Designing a minibinder for a zinc-ribbon OB-fold protein

Our target is a Zn-ribbon domain-containing OB-fold protein from Sphingomonadaceae, possibly just one domain of it. The site is a largely nonpolar surface of beta strands, bordered by loops and a few charged side chains.

The target sequence: MTTPPVERIAIKEGLFAGPLDNIEDVHLAGSKCRSCQEVGLGQLDVCPNCGADDLVPVTLGDVGTLYTYTIVRHRPPGNYQGPAEFKPFGLGLVEVDGAIRVMAPLLPAINDIRIGMELRLHPYVLRTTDTGAEVVAFAYDATGEQK

The starting binder, 63 residues long: GKPYKEVYVNKNGEVFAFDESEKRLIPVKLKEDVEKMTDEELKKLLKSRGFKKVYIFEDFFFQ

In silico complex, binder last:
């Protein structure tokens, strides 16, 4: 007997480019406005900069540079779905392709985070739905070859 | 406070204004119950507060 493949879905529709069945090969999707050249994260119908509706899909690069960050030191208000024991983490704006700043959690330990550090996209399974599907999200991690 | 042009918000109510001069993310408290709002309601709210660019981010964690 073979186990059926696990269904994977993006945490937000249109967030990723590429099939989710091998998350190591997944990239972030972007939308480039033909009117003002702004790039937004994910599949967008309207440009967040100028309001035009003429956008084309692009695939974002996996490597970025930490532009700035903050530390989330307390469990956020509302329906936070994190681990039962909250641990502070870095939340960064990562500049990608010289075109976009992506806000995402940072995997490096807080003491190792440096503005300007090189980061690589880290897709991961955030949770499993009631039907057994795996929800895919992303963070950024330090590259393994940094010196 | 000082007017900021860009804001990042998620459905858990985490809201960060971007301070361009200091290159820093500044926490913002909203009175509204953000997790009950649609993305469009959030954008409209924050634009009425003077933000020009509103970015919605997903709340992501390590497991």
């Amino acid at each position: 007997m073979t186990t059926p493949p696990v269904e994977r879905i993006a945490i937000k529709e249109g967030l990723f480019a590429g099939p989710l069945d091998n998350i190591e090969d997944v990239h972030l999707a972007g939308s480039k406005c033909r009117s003002c050249q702004e790039v937004g994260l994910g599949q967008l119908d309207v440009c967040p900069n100028c309001g035009a509706d003429d956008l084309v899909p692009v695939t974002l690069g996996d490597v970025g540079t930490l532009y700035t960050y903050t530390i989330v030191r307390h469990r956020p208000p509302g329906n936070y779905q994190g681990p039962a024991e909250f641990k502070p983490f870095g939340l960064g704006l990562v500049e990608v392709d010289g075109a976009i700043r992506v806000m995402a959690p940072l995997l490096p330990a807080i003491n190792d985070i440096r503005i300007g550090m090189e980061l690589r996209l880290h897709p991961y399974v955030l949770r499993t739905t009631d039907t057994g599907a795996e929800v895919v999200a992303f963070a950024y991690d330090a590259t393994g070859e940094q010196k | 406070g000082k007017p900021y042009k860009e804001v990042y918000v998620n459905k858990n109510g985490e809201v960060f204004a971007f301070d361009e001069s200091e290159k820093r993310l500044i926490p913002v408290k909203l009175k509204e119950d953000v997790e009950k709002m649609t993305d469009e309601e959030l954008k409209k709210l924050l634009k009425s507060r003077g933000f020009k660019k509103v970015y919605i981010f997903e709340d992501f964690f390590f497991q």

All structures here are computed, and every verdict on binding comes from a prediction of the interface, not a measurement. Each variant carries substitutions in the binder and is compared with the reference, the best design so far.

Variant 1. Phenylalanine 18 to leucine and phenylalanine 60 to threonine together improve predicted binding. Binder Leu18, on strand 2, still meets target Tyr67 and Leu93. In the tail, Thr60 gives up the ring's contacts with target Pro105 and Phe138 but makes a backbone hydrogen bond to Tyr124. Salt bridges also appear from binder Glu20 to target Arg101 and from binder Lys53 to target Glu38. We cannot divide the credit, but this becomes the reference.

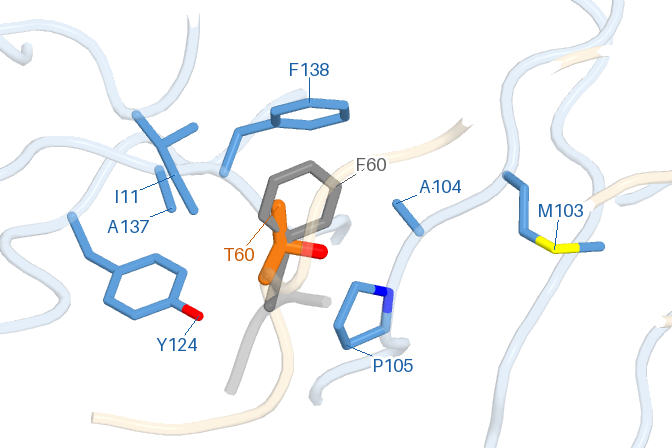
Phenylalanine 60 to threonine near target Ile11, Tyr124 and Ala137, with the old side chain gray, the new one orange and target residues blue. Throughout, dashed lines are the polar contacts of just the one model drawn; the description keeps to bonds found in a majority of the models.

Variant 2. Tyrosine 8 to isoleucine, with phenylalanine 62 to isoleucine, is predicted to destabilize the complex. On strand 1, Ile8 keeps target Leu93 and Met103 as partners, and Ile62 settles against target Phe89, Pro105 and Leu107. Those contacts do not explain the drop, though binder Lys53 loses its salt bridge and Thr60 leaves target Ala137.

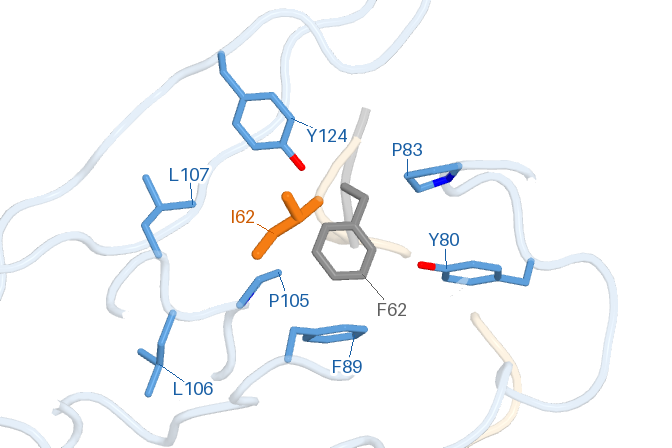
Phenylalanine 62 to isoleucine beside target Phe89, Pro105 and Leu107.

Variant 3. We take leucine 18 to threonine, arginine 24 to tyrosine, phenylalanine 57 to valine and phenylalanine 61 to lysine, and predicted binding is sharply reduced. The binder can no longer be placed reliably. In the reference, Phe57 covers target Leu91 and Met103, and Phe61 lies against target Tyr80, Phe89 and Leu91. Shrinking one ring and replacing the other with a charge plausibly spoils that nonpolar packing.

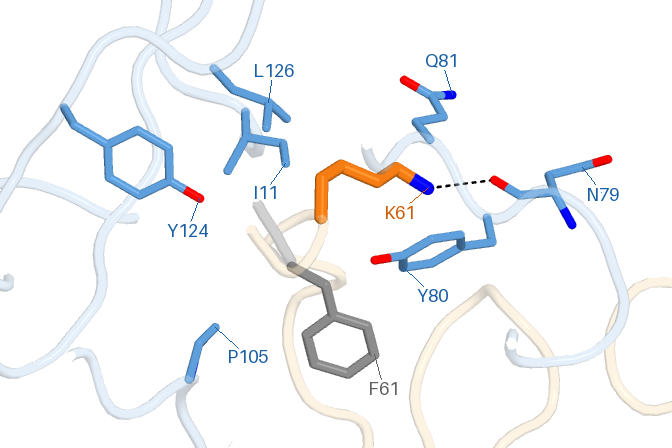
Phenylalanine 61 to lysine, with target Tyr80, Gln81 and Pro105.

Variant 4. With glutamate 6 to alanine and glutamate 20 to aspartate, predicted binding is essentially unchanged. Binder Glu6 only grazes target Arg101, so there is little to lose. The shorter Asp20 preserves both the hydrogen bond to target Tyr67 and the salt bridge to Arg101, suggesting that either acid serves. The reference stays.

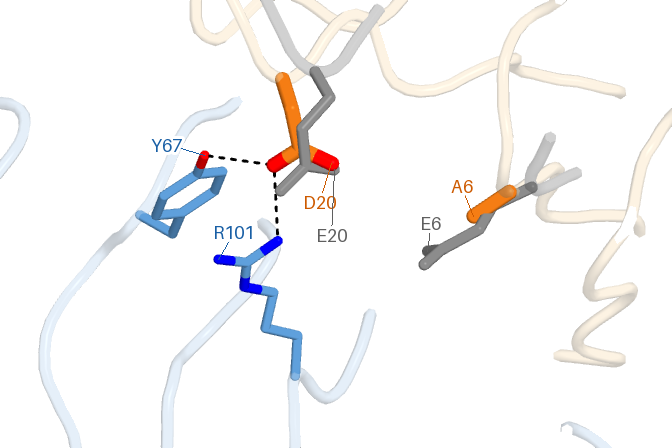
Glutamate 20 to aspartate and glutamate 6 to alanine near target Tyr67 and Arg101.

Variant 5. Phenylalanine 16 to threonine and arginine 24 to glutamate reduce predicted binding. Binder position 24 hardly reaches the target with either charge. The likelier cause is on strand 2, where Phe16 rests on target Thr70 and Leu91 and the small threonine cannot cover them. Nearby, binder Leu18 also slips off target Leu93.

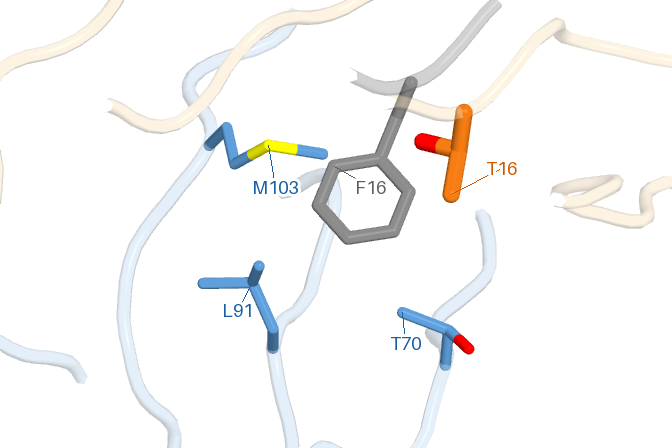
Phenylalanine 16 to threonine over target Thr70, Leu91 and Met103.

Variant 6. Leucine 25 to valine, lysine 53 to alanine, aspartate 59 to glutamine and phenylalanine 62 to methionine are jointly predicted to destabilize the complex. On strand 3, Leu25 spans target Thr68, Tyr69, Thr70, Leu93 and Met103; valine reaches only Thr70 and Met103. Ala53 forfeits the polar links to target Glu38 and Asn49. New tail contacts, including a hydrogen bond from Gln59 to target Tyr124, apparently cannot compensate.

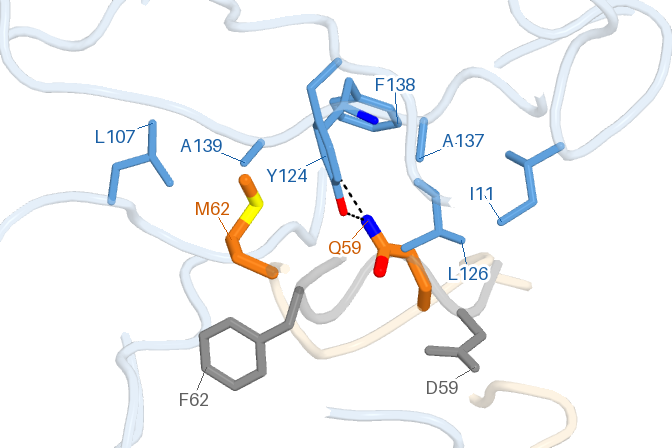
Phenylalanine 62 to methionine and aspartate 59 to glutamine near target Ile11, Leu107, Tyr124 and Phe138.

Variant 7. Asparagine 12 to serine, glutamate 14 to methionine, glutamate 35 to serine and glutamate 58 to glutamine are predicted to stabilize the complex. Ser12 nestles against target Pro76, and its backbone hydrogen-bonds with that of Gly78. Met14 adds target Val72 to the existing Pro76 contact, a nonpolar patch that should suit methionine better than an acid. These gains may outweigh the salt bridge to target Lys12 that Gln58 surrenders; Ser35 makes no lasting contact. We carry all four forward.

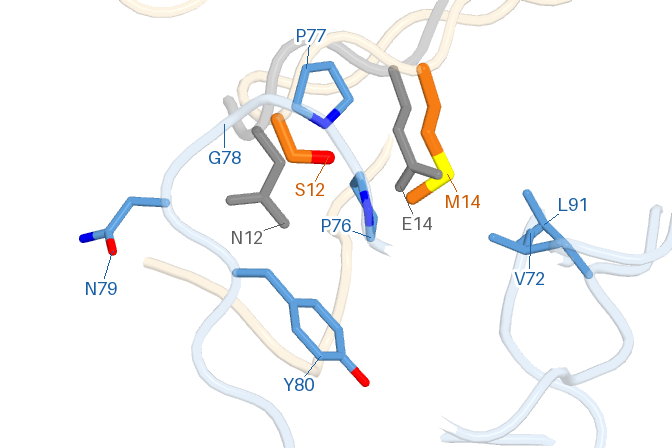
Asparagine 12 to serine and glutamate 14 to methionine beside target Val72, Pro76 and Gly78.

Variant 8. For phenylalanine 16 to tyrosine, lysine 52 to proline, threonine 60 to isoleucine and phenylalanine 62 to asparagine, predicted binding is improved. Tyr16 keeps a ring on target Thr70 and Leu91, while Pro52 remains peripheral. Ile60 trades target Ala137 for Phe89 and Pro105, and Asn62 finds target Arg127, where phenylalanine had no steady partner. Better tail packing is a plausible reason, even as binder Lys53 loses its salt bridge. This is the new reference.

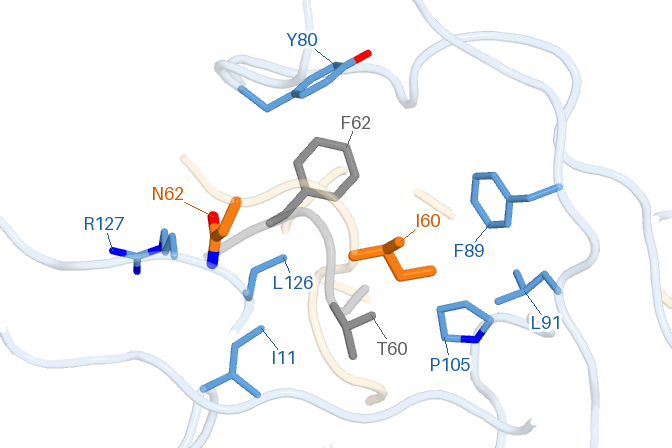
Phenylalanine 62 to asparagine and threonine 60 to isoleucine near target Phe89, Pro105 and Arg127.

Variant 9. Next come methionine 14 to alanine, lysine 53 to leucine, asparagine 62 to aspartate and glutamine 63 to methionine, and predicted binding falls. Alanine is too short to reach target Val72 and Pro76. Leu53 still touches target Asn49 but cannot hydrogen-bond to it through its side chain. Both terminal residues leave target Arg127, with Met63 moving to Phe89. Any of these losses could contribute.

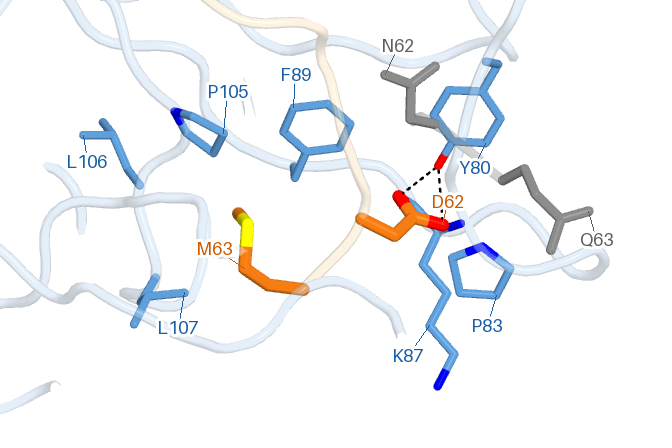
Asparagine 62 to aspartate and glutamine 63 to methionine near target Tyr80 and Phe89, with the old binder laid onto the new pose.

Variant 10. Leucine 25 to phenylalanine, paired with asparagine 62 to tyrosine, is predicted to destabilize the complex. Phe25 touches the same target residues as leucine, so a poorer fit for the rigid ring is only a guess. Tyr62 loses target Arg127, and binder Tyr55 drops its hydrogen bond to target Glu38.

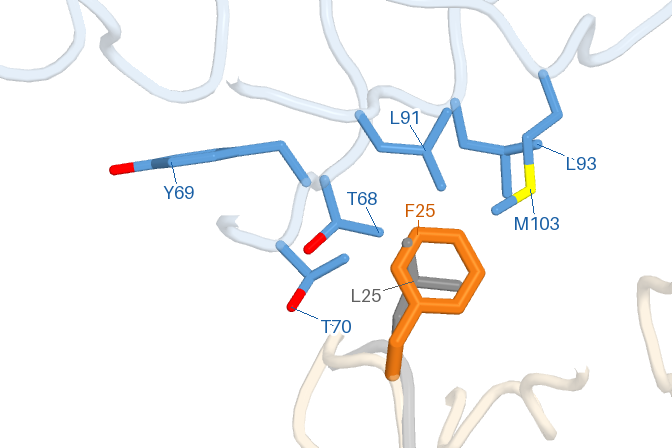
Leucine 25 to phenylalanine against target Thr68, Tyr69, Thr70, Leu93 and Met103.

Variant 11. Glutamate 20 to proline and leucine 25 to glycine greatly reduce predicted binding, leaving no trustworthy model of the complex. Proline removes the acid that engages target Tyr67 and Arg101, and glycine removes the side chain that spans the target's strands. Either could also disturb the binder's own fold.

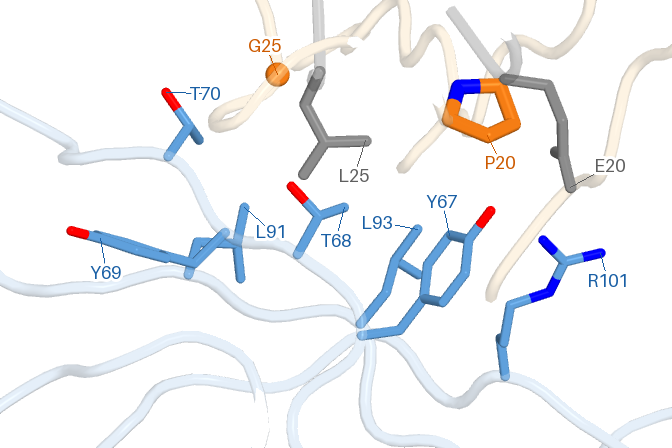
Leucine 25 to glycine and glutamate 20 to proline, with target Tyr67, Thr70, Leu93 and Arg101.

Variant 12. Lysine 53 to alanine, isoleucine 56 to glycine, glutamine 58 to methionine and glutamine 63 to isoleucine are predicted to destabilize the complex severely. Ala53 loses target Asn49, and Met58 abandons target Ile11 and Phe138, including a hydrogen bond to the Phe138 backbone. Binder Phe57, though unchanged, comes off target Leu91 and Met103, perhaps because glycine loosens strand 4 just before it. Ile63 gains target Tyr80, Phe89 and Pro105, evidently not enough.

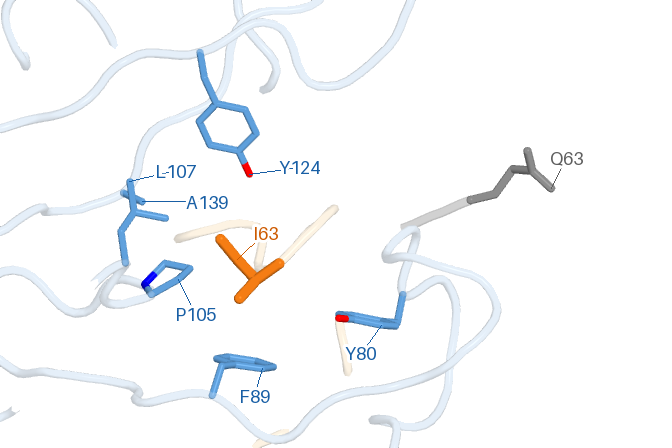
Glutamine 63 to isoleucine near target Tyr80, Phe89 and Pro105, with the old binder laid onto the new pose.

Variant 13. With serine 12 to glutamine, tyrosine 16 to phenylalanine, leucine 25 to tyrosine and aspartate 59 to isoleucine, predicted binding is much reduced. Gln12 gains packing on target Pro76 and Pro77, and Tyr25 adds a hydrogen bond to the backbone of target Leu93. But Phe16 loses target Leu91, and binder Gln58, next to the new Ile59, loses target Phe138. A bulky ring at 25 may displace its neighbors, though the contacts hardly explain so large a fall.

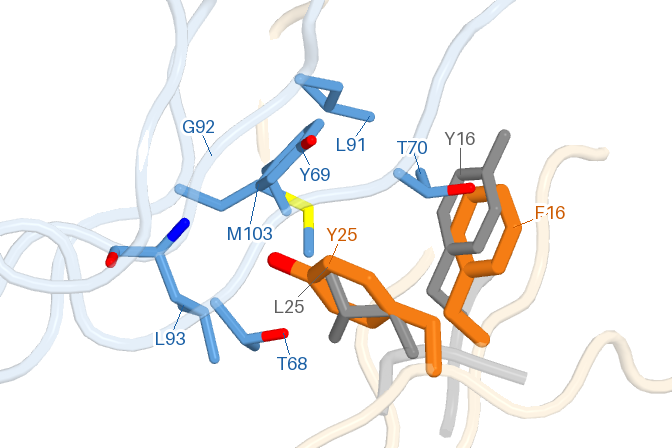
Leucine 25 to tyrosine and tyrosine 16 to phenylalanine over target Thr70, Leu91 and Leu93.

Variant 14. Glutamate 6 to tryptophan and tyrosine 8 to asparagine bring a steep drop in predicted binding. Trp6, like the glutamate, merely brushes target Arg101. Asn8 retains target Met103 but loses Leu93. A small polar amide on this greasy patch is the likelier culprit, although we cannot clear the tryptophan.

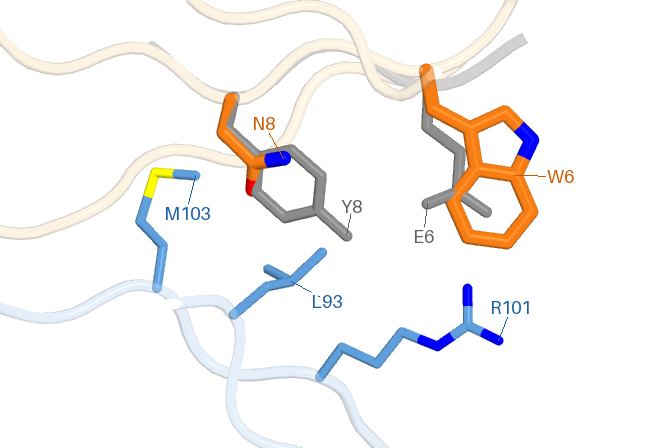
Tyrosine 8 to asparagine and glutamate 6 to tryptophan near target Leu93, Arg101 and Met103.

Variant 15. Tyrosine 55 to histidine and isoleucine 56 to valine, both on strand 4, are predicted to stabilize the complex. His55 gives up the tyrosine's hydrogen bond to target Glu38 and its contact with Pro48, while Val56 stays marginal. The benefit may be indirect: binder Lys53 exchanges its hydrogen bond to target Asn49 for a salt bridge to Glu38, and binder Tyr16 extends onto target Met103. Both substitutions enter the reference.

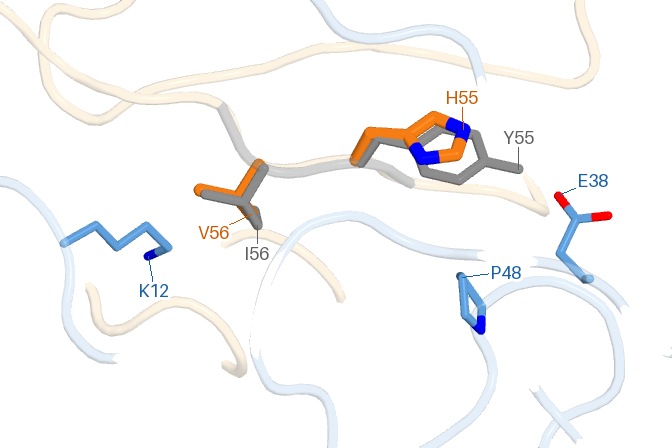
Tyrosine 55 to histidine and isoleucine 56 to valine near target Lys12, Glu38 and Pro48.

Variant 16. Serine 12 to valine, tyrosine 16 to valine, leucine 18 to serine and lysine 53 to threonine strongly reduce predicted binding. Val12 adds a backbone hydrogen bond with target Gly78, but Val16 loses target Thr70 and Met103, Ser18 scarcely reaches target Leu93, and Thr53 leaves target Glu38 and Asn49. Thinning the nonpolar face of strand 2 probably accounts for much of this.

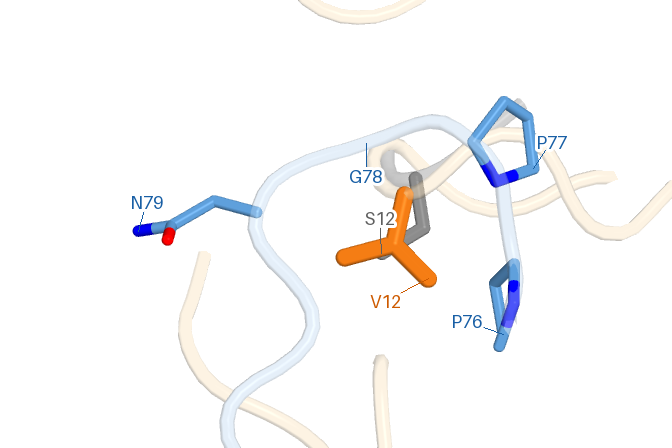
Serine 12 to valine beside target Pro76, Pro77 and Gly78.

Variant 17. Methionine 14 to isoleucine, arginine 24 to leucine, lysine 53 to threonine and glutamine 58 to threonine are predicted to destabilize the complex. Leu24 stays at the fringe. The other replacements have less reach, which may be the cost: Ile14 misses target Val72, Thr53 loses target Glu38 and Asn49, and Thr58 keeps target Ile11 but not Phe138.

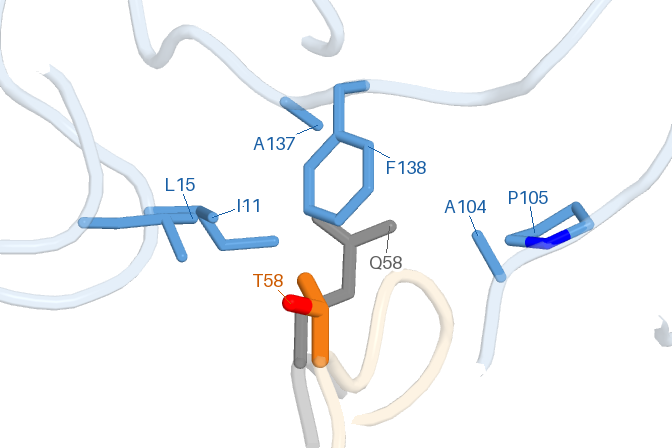
Glutamine 58 to threonine near target Ile11 and Phe138.

The best design overall is variant 15, which accumulates the changes from variants 1, 7 and 8. Its modelled interface is confident, and its predicted binding is far better than that of the start.

The final sequence: GKPYKEVYVNKSGMVYALDESEKRLIPVKLKEDVSKMTDEELKKLLKSRGFPKVHVFQDIFNQ

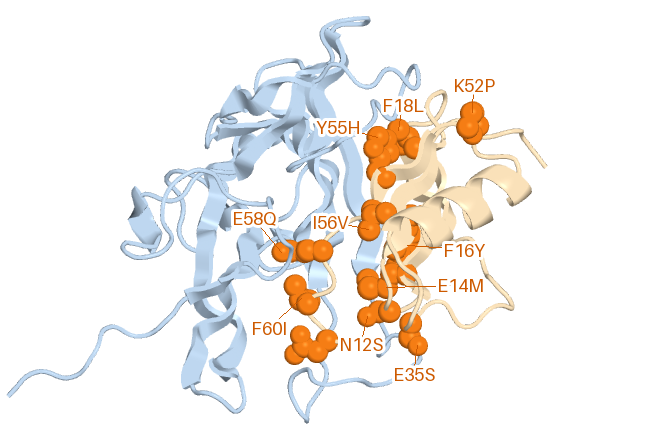
The whole final complex, with the target pale blue, the binder pale orange and side chains that differ from the start as orange spheres.

So what does this target want? Since substitutions always come in groups, preferences at single positions are inferences. The predictions favor a well-fitted nonpolar cover over target Thr70, Leu91, Leu93 and Met103. The binder supplies it with aromatic rings at 8, 16 and 57 and leucines at 18 and 25. At 25, every replacement, smaller or larger, belongs to a variant with reduced predicted binding.

Around that core, the predictions favor binder Met14 reaching target Val72 and Pro76, Phe61 against target Tyr80 and Phe89, and isoleucine at 60 near target Ile11 and Leu126. The favored polar partners are an acid at binder position 20 for target Tyr67 and Arg101, lysine at 53 for target Glu38 and Asn49, and glutamine at 58 for the backbone of target Phe138.

They argue against small or polar replacements in the core, glycine in the binder's strands, and trading established packing for extra contacts at the tip of the tail.